A single tyrosine, the only aromatic residue in the binding site, sits on a strand of the target, an unannotated bacterial protein. The rest of the site spreads over strands, loops and a helix, and the design set against it is a 94-residue minibinder. All structures here come from models, and every effect on binding is predicted from them rather than measured.

Target sequence: MSELDITVKDVSGAQRQEVTVPGNAAALKIIAALVNQMNLPVNSPDNTPMSYKFHHEETGRQIKDEMTLLEAGVSNGDSLRLVPEIVAG

Starting binder: QKFNIVKFKDGGFRFRIKQHIISKREIAEAAAKEVKEKLKELRKIDPKLYKKLSAKVEKLSKELEKVGDDDDEKLNKLYQEFFFILIYLLKALQ

The two are predicted to dock like this:
């Protein structure tokens, strides 16, 4: 089983977590788990659901929900930021 | 180093999470600090919005000072208030 040791941050930088995740799991599933674990808002103030994306800090690229982290080129020691879709527009 | 093991029931994977154990107060205070830093950038761009948001941030900061350290629900609510102000600031600074 290919595992990745990564750092995950919220958009504010207030929360940082070091995690070991399966590199062959879809990004969307990992995101859902981390949003819950980090107590991030799941609804915006106007009561619409929030969507988060991984931003891969080393490459500056957003990871598509259906990709695995290995497919996206994430390596051990890399940093991912959970960015709400409403910021990206 | 402390960490939690988190298991997910969708059948496909499990996580191991190493967390620094930080209090919910520290999380809310860090978010407030980031908001205050971004507000400084807004002052030159939109002074009216700066004054409005600064008043709101000051009110929330005073509420945070009053909250007990074990009031996790209120601390998390204040974290989320600062989180959404930060999102708004990031859009305004684009």
């Amino acid at each position: 089983m290919s595992e990745l040791d990564i750092t995950v941050k919220d958009v504010s930088g207030a929360q940082r977590q070091e995690v070991t995740v399966p590199g062959n799991a879809a990004a969307l599933k990992i995101i859902a788990a981390l949003v819950n674990q980090m107590n991030l808002p799941v609804n915006s103030p106007d009561n619409t659901p929030m969507s988060y994306k991984f931003h891969h800090e080393e490459t500056g690229r957003q990871i598509k929900d259906e990709m695995t982290l290995l497919e996206a080129g994430v390596s051990n020691g890399d940093s991912l930021r959970l960015v709400p879709e409403i910021v990206a527009g | 180093q402390k960490f939690n093991i988190v298991k997910f029931k969708d059948g496909g994977f499990r996580f191991r999470i190493k967390q620094h154990i930080i209090s919910k107060r520290e999380i809310a205070e860090a978010a407030a600090k980031e908001v205050k830093e971004k507000l400084k950038e807004l002052r030159k761009i939109d002074p009216k919005l700066y004054k409005k948001l600064s008043a709101k941030v000051e009110k929330l900061s005073k509420e945070l000072e009053k909250v007990g350290d074990d009031d996790d629900e209120k601390l998390n609510k204040l974290y989320q208030e600062f989180f959404f102000i930060l999102i708004y600031l990031l859009k305004a600074l684009q």

The binder's second strand pairs with the target's strand around Glu18 and Thr20, and its third helix lies against the target's Val11, Pro41 and Pro84. Each trial makes one or two changes to the parent sequence, the best binder so far.

Do Lys18Glu and Asn76Thr together reduce the binder's affinity for the target? Yes, they are predicted to reduce it. In the parent sequence, Lys18 on the second strand packs against the target's Glu18 and pairs with its backbone, while Asn76 on the third helix only grazes the target's Asn39. The variant has no reliable pose, so its contacts are unknown. Repulsion between facing glutamates is a plausible cause, though the two changes cannot be separated. Both are dropped.

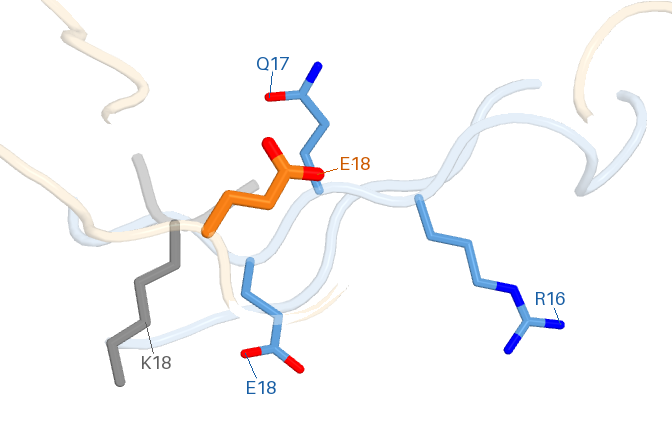
Lys18Glu beside the target's Arg16, Gln17 and Glu18, with the old side chain gray, the new one orange and target residues blue. Each close-up shows one of several predicted models, with close polar atoms joined by dashes; the text goes by what most predictions agree on, which may be fewer bonds.

Is a colleague right that the variant with Phe15Met and His20Asn binds more poorly than the parent sequence? No, it is predicted to bind more strongly. On the second strand, Met15 fills the same hydrophobic patch as the phenylalanine, formed by the target's Val21, Ala33 and Leu34. In the loop beyond, His20 only brushes the target's Glu18, whereas Asn20 hydrogen-bonds to the backbone of the target's Arg16. Either that bond or methionine's flexible fit could be responsible. Both changes join the parent sequence.

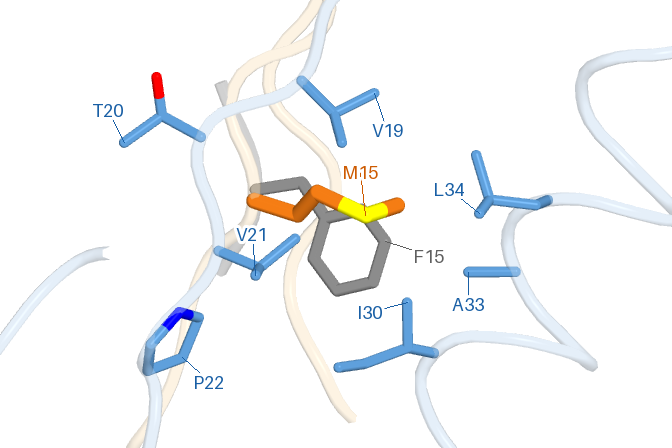
Phe15Met among target residues including Val21, Ala33 and Leu34.

If we swap in Lys18Tyr and Leu86Trp, does the binder hold the target any differently? Yes, it is predicted to hold on far better. Tyr18 gives up the lysine's salt bridge with the target's Glu18 but keeps the backbone pairing. It also adds packing on the target's Val19 and hydrogen bonds to Gln17 and Thr20, as suits a flat ring with a polar tip lying along a strand. On the third helix, Trp86 meets the target's Val11 and Ser12, as the leucine does. This trial cannot divide the credit, and both changes are kept.

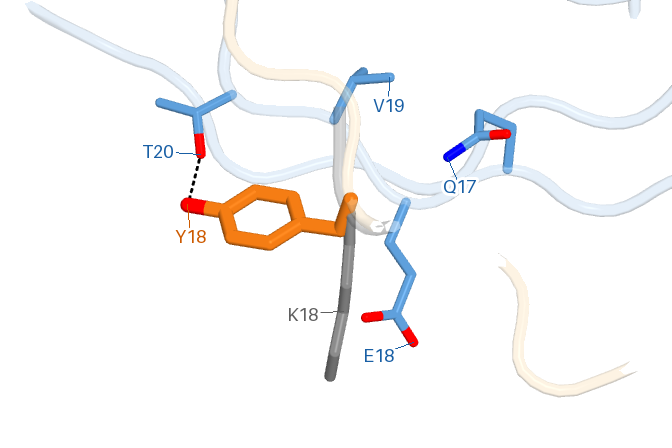
Lys18Tyr with the target's Gln17, Glu18, Val19 and Thr20.

Would Phe8Trp bind better or worse than the parent sequence? Neither, as predicted binding is about the same. From a binder loop, Phe8 rests on the target's Ala25, Lys29, Ile30 and Ala33, while tryptophan reaches only Lys29 and Ala33. The larger ring seems to be tolerated without adding anything, and Phe8 stays.

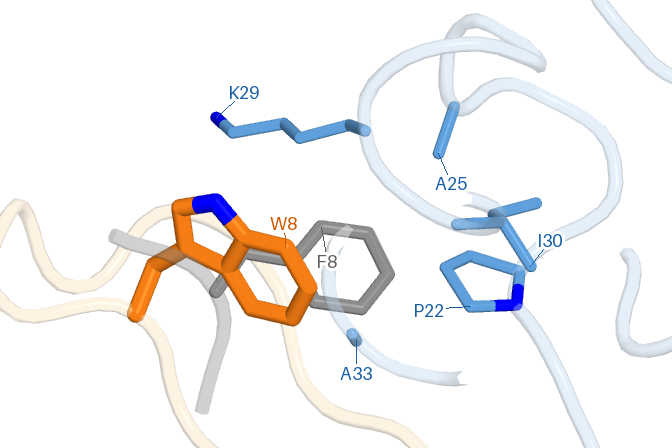
Phe8Trp near the target's Pro22, Ala25, Lys29, Ile30 and Ala33.

Compared with the parent sequence, does Ile17Val improve binding? Yes, predicted binding improves. On the second strand, valine retains isoleucine's packing on the target's Gln17 and Val19 but no longer reaches Gln37. Next door, the binder's Tyr18 gains packing on the target's Thr20, so the shorter side chain may let the paired strands settle together. Val17 is carried forward.

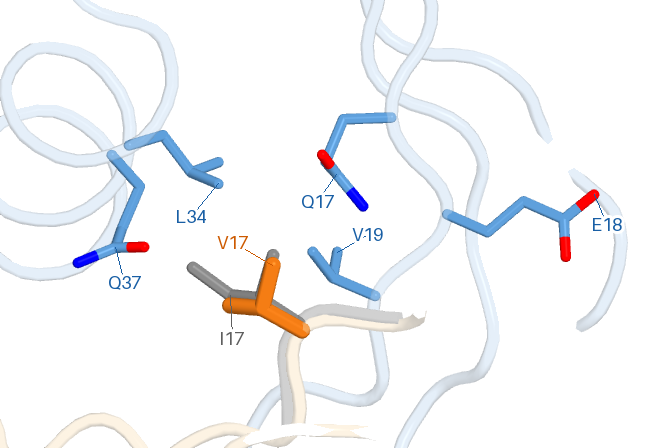
Ile17Val with target residues including Gln17, Val19 and Gln37.

For binding, is Lys91Ser one to keep or to toss? Either would do, since predicted binding is essentially unaffected. Lys91, near the end of the third helix, only skims the target's Ile86, and serine makes no lasting contact. There is apparently little to lose at this edge, and the parent sequence keeps its lysine.

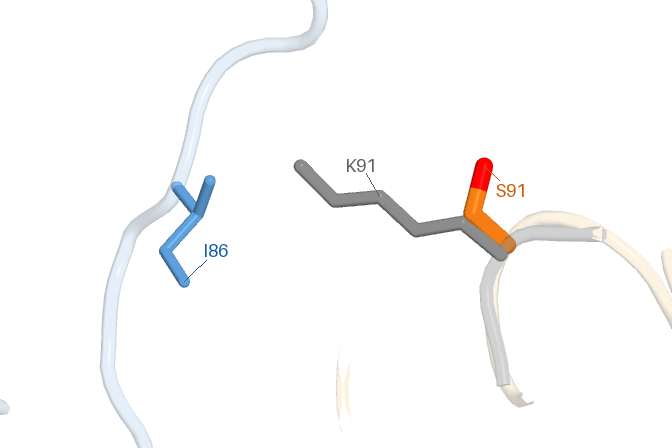
Lys91Ser near the target's Ile86.

Do Asp10Pro and Met15Gln lower the binder's affinity? Yes, the prediction is that they lower it. The binder's loop residue Asp10 forms a salt bridge with the target's Lys29, which proline cannot make. Polar Gln15 leaves the patch of Val21, Ala33 and Leu34 that methionine covers on the target, and the whole binder shifts. Either loss could explain the decline, and neither change is kept.

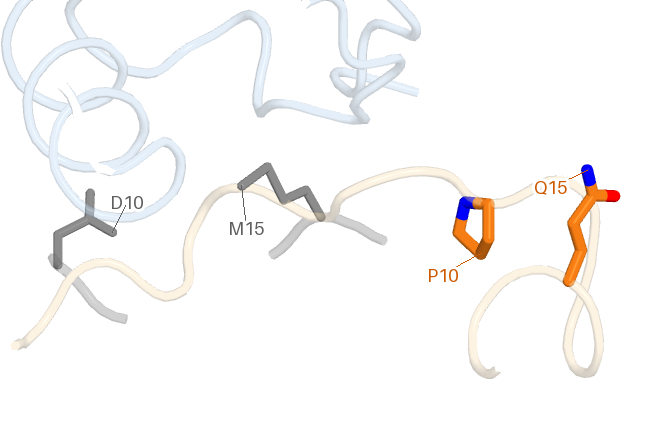
Met15Gln and Asp10Pro, with the old binder laid onto the new pose and no target residue close enough to draw.

Is it true that the variant with Met15Glu and Phe84Tyr binds more poorly than the parent sequence? Yes, and the predicted loss is large. Glu15 abandons methionine's hydrophobic patch and only grazes the target's Gln37, probably because burying a charge there is costly. On the third helix, Tyr84 keeps phenylalanine's contacts with the target's Pro41, Ser44 and Pro45, but trades Met50 for a hydrogen bond to the Asn43 backbone. The pose moves, and the salt bridge to the target's Lys29 breaks. Glu15 is the likelier cause, although it is not isolated, and both changes are discarded.

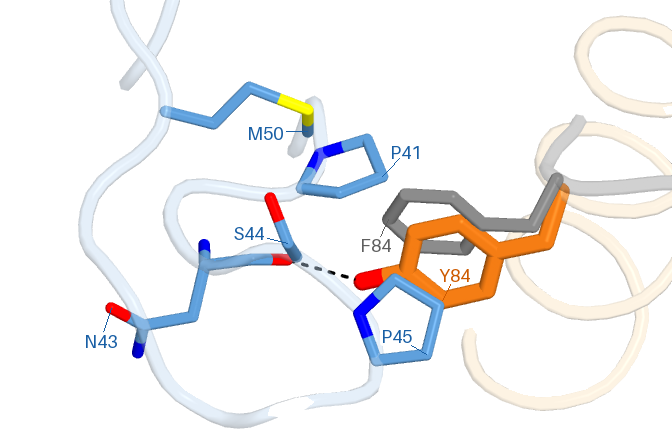
Phe84Tyr with the target's Pro41, Asn43, Ser44, Pro45 and Met50.

With Asp72Pro swapped in, does the binder's grip change? Not really, as the modelled grip is much as before. Neither residue has a lasting contact with the target from this spot early in the third helix, where proline is often tolerated. The binder's Lys91 gains a hydrogen bond to the backbone of the target's Ile86, to no evident benefit. Asp72 remains.

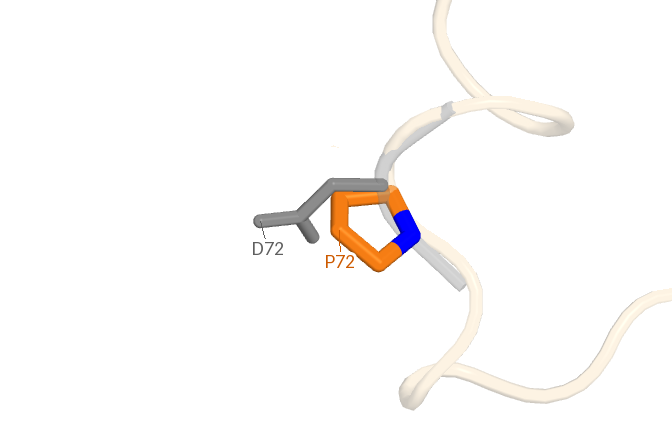
Asp72Pro, with no target residue close enough to draw.

Would Trp86Leu bind better or worse than the parent sequence? It is predicted to bind worse. Tryptophan packs on the target's Val11 and Ser12, while the restored leucine here touches only Ser12. This reversal isolates one of the earlier paired changes and suggests that the broad ring helps in its own right by covering more of the target's loop. Trp86 stays.

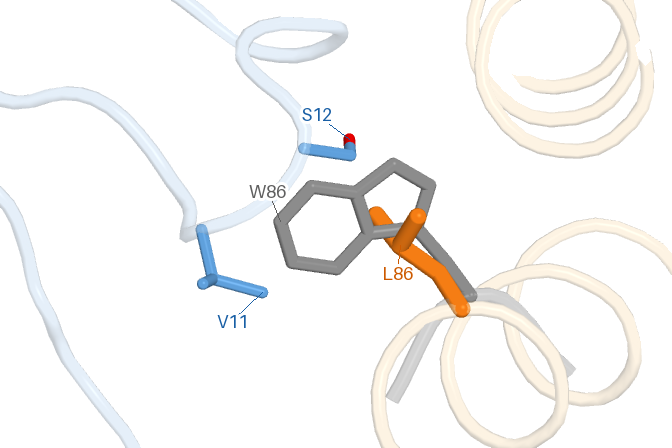
Trp86Leu beside the target's Val11 and Ser12.

Does the version with Gln1Ile and Tyr18Met improve on the parent sequence? No, predicted binding declines. At the binder's N-terminus, isoleucine loses glutamine's hydrogen bond to the target's Glu18. Met18 preserves the backbone bonds but lacks tyrosine's packing on the target's Val19 and Thr20, and its hydrogen bond to Thr20. Both losses may matter, and both changes are set aside.

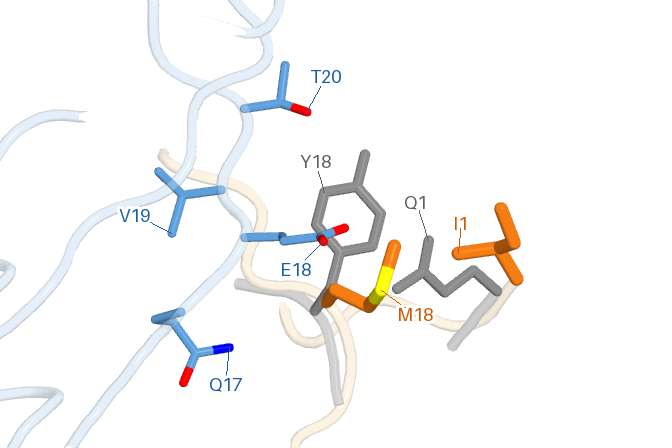
Tyr18Met and Gln1Ile, shown with the target's Gln17, Glu18, Val19 and Thr20.

Should we keep or toss Tyr79Leu? Toss it, because predicted binding is far worse. From the third helix, Tyr79 hydrogen-bonds to the target's Asp10 and Gln15 and packs on Leu40. The leucine variant yields no dependable pose. Leucine is hydrophobic but has no hydroxyl and a shorter reach, which suggests that tyrosine's combination of ring and polar tip anchors this helix.

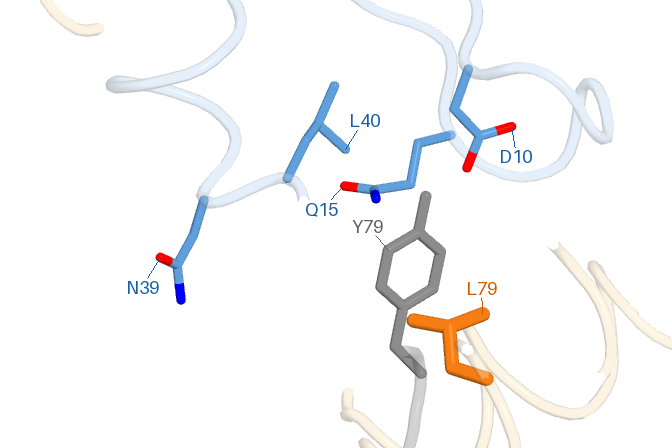
Tyr79Leu with the target's Asp10, Gln15, Asn39 and Leu40.

Do Tyr18Thr and Trp86Gln reduce affinity for the target? Yes, they are predicted to reduce it greatly. Of all tyrosine's contacts, Thr18 retains only the backbone pairing with the target's Glu18. Gln86 touches the target's Ser12 but loses tryptophan's contact with Val11. Removing both large rings probably uncovers too much surface, though each one's share is unknown. The parent sequence stands.

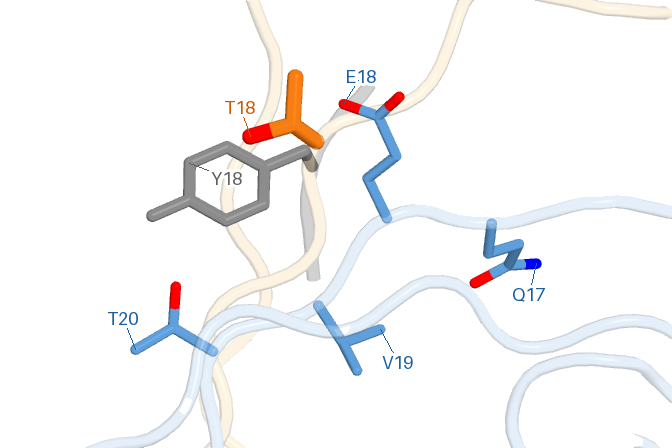
Tyr18Thr with the target's Gln17, Glu18, Val19 and Thr20.

Is a colleague correct that Ala30Gly binds more poorly than the parent sequence? No, predicted binding is comparable. On the binder's first helix, Ala30 packs on the target's Ala14, which glycine hardly reaches. This small methyl contact appears to contribute little, and the change is not adopted.

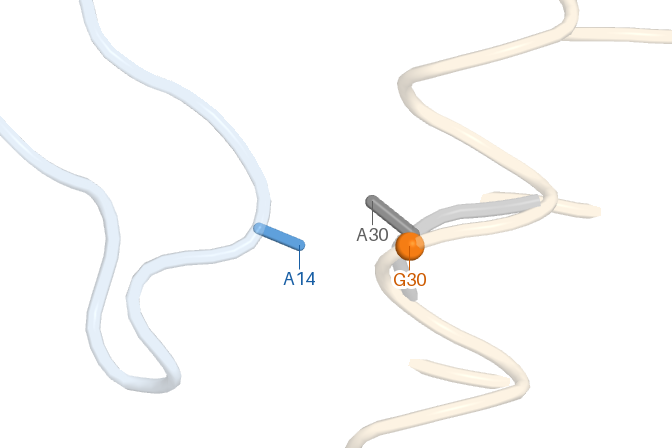
Ala30Gly beside the target's Ala14.

If we swap in Phe13Val, does the binder hold on any differently? Yes, its predicted hold weakens. In a binder loop, Phe13 spreads over the target's Pro22, Asn24 and Ala25, whereas valine touches Pro22 and Lys29. The salt bridge from the binder's Asp10 to that lysine also disappears, so the ring may both cover the target and steady its own loop. Phe13 is retained.

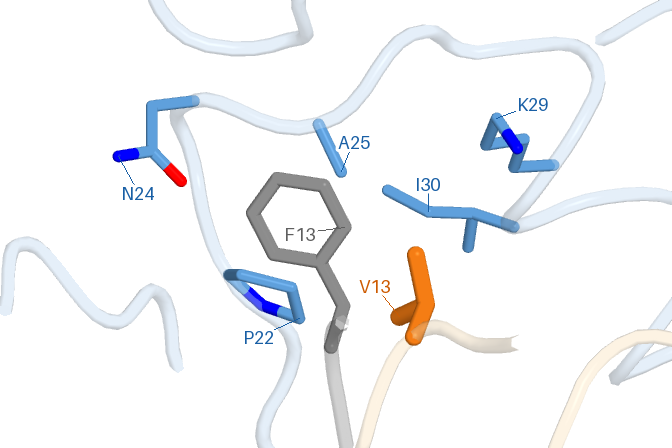
Phe13Val among target residues including Pro22, Asn24, Ala25 and Lys29.

Would the variant with Asp10Glu and Phe84Ile bind better or worse than the parent sequence? It is predicted to bind far worse. Glu10 has aspartate's charge, yet it loses the salt bridge and only brushes the target's Lys29, suggesting that side-chain length matters. Ile84 still packs on the target's Pro41, Pro45 and Met50 but misses Ser44, and it offers no flat ring to the prolines. The two effects cannot be separated, and both changes are rejected.

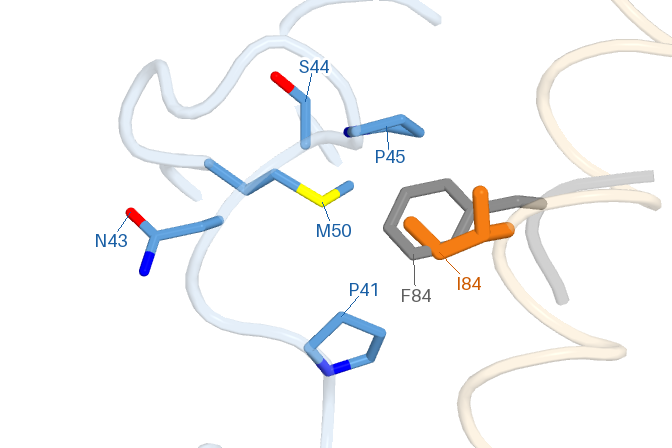
Phe84Ile with the target's Pro41, Asn43, Ser44, Pro45 and Met50.

The best design overall carries Phe15Met, Ile17Val, Lys18Tyr, His20Asn and Leu86Trp. Its interface is modelled with confidence, and it is predicted to bind far better than the starting binder.

Final binder: QKFNIVKFKDGGFRMRVYQNIISKREIAEAAAKEVKEKLKELRKIDPKLYKKLSAKVEKLSKELEKVGDDDDEKLNKLYQEFFFIWIYLLKALQ

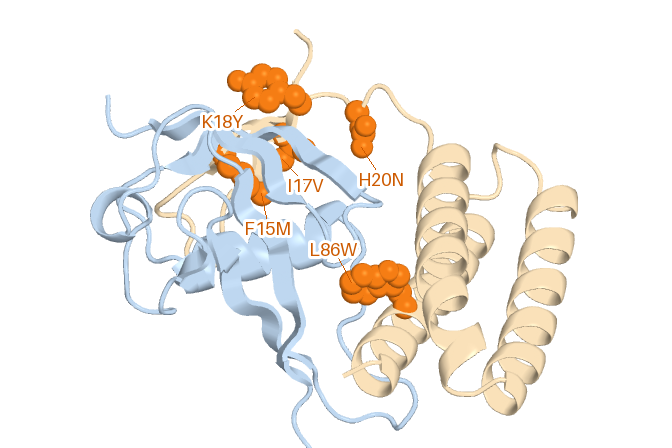
The whole final complex, with the target pale blue, the binder pale orange and the side chains that differ from the start as orange spheres.

For this target, the predictions favor a paired binder strand with a hydrophobic residue at 15 facing the target's Val21, Ala33 and Leu34, a compact valine at 17, and a tyrosine at 18 reaching the target's Thr20. On the binder's third helix, they favor Tyr79 for its hydrogen bonds to the target's Asp10 and Gln15, and Trp86 over the target's Val11 and Ser12. In the binder's loop, they favor the ring of Phe13 against the target's Pro22. The binder's Asp10, Asn20 and Phe84 also look worth keeping, although they, like positions 15 and 18, are tested only in paired changes. Binder positions 30, 72 and 91 tolerate the replacements tried, and a larger ring at 8 adds nothing.

The predictions argue against smaller, nonaromatic side chains at binder positions 13, 79 and 86. Less certainly, they also argue against losing the rings at 18 and 84, putting a polar or charged residue at 15, placing an acid opposite the target's Glu18, or disturbing the salt bridge to the target's Lys29.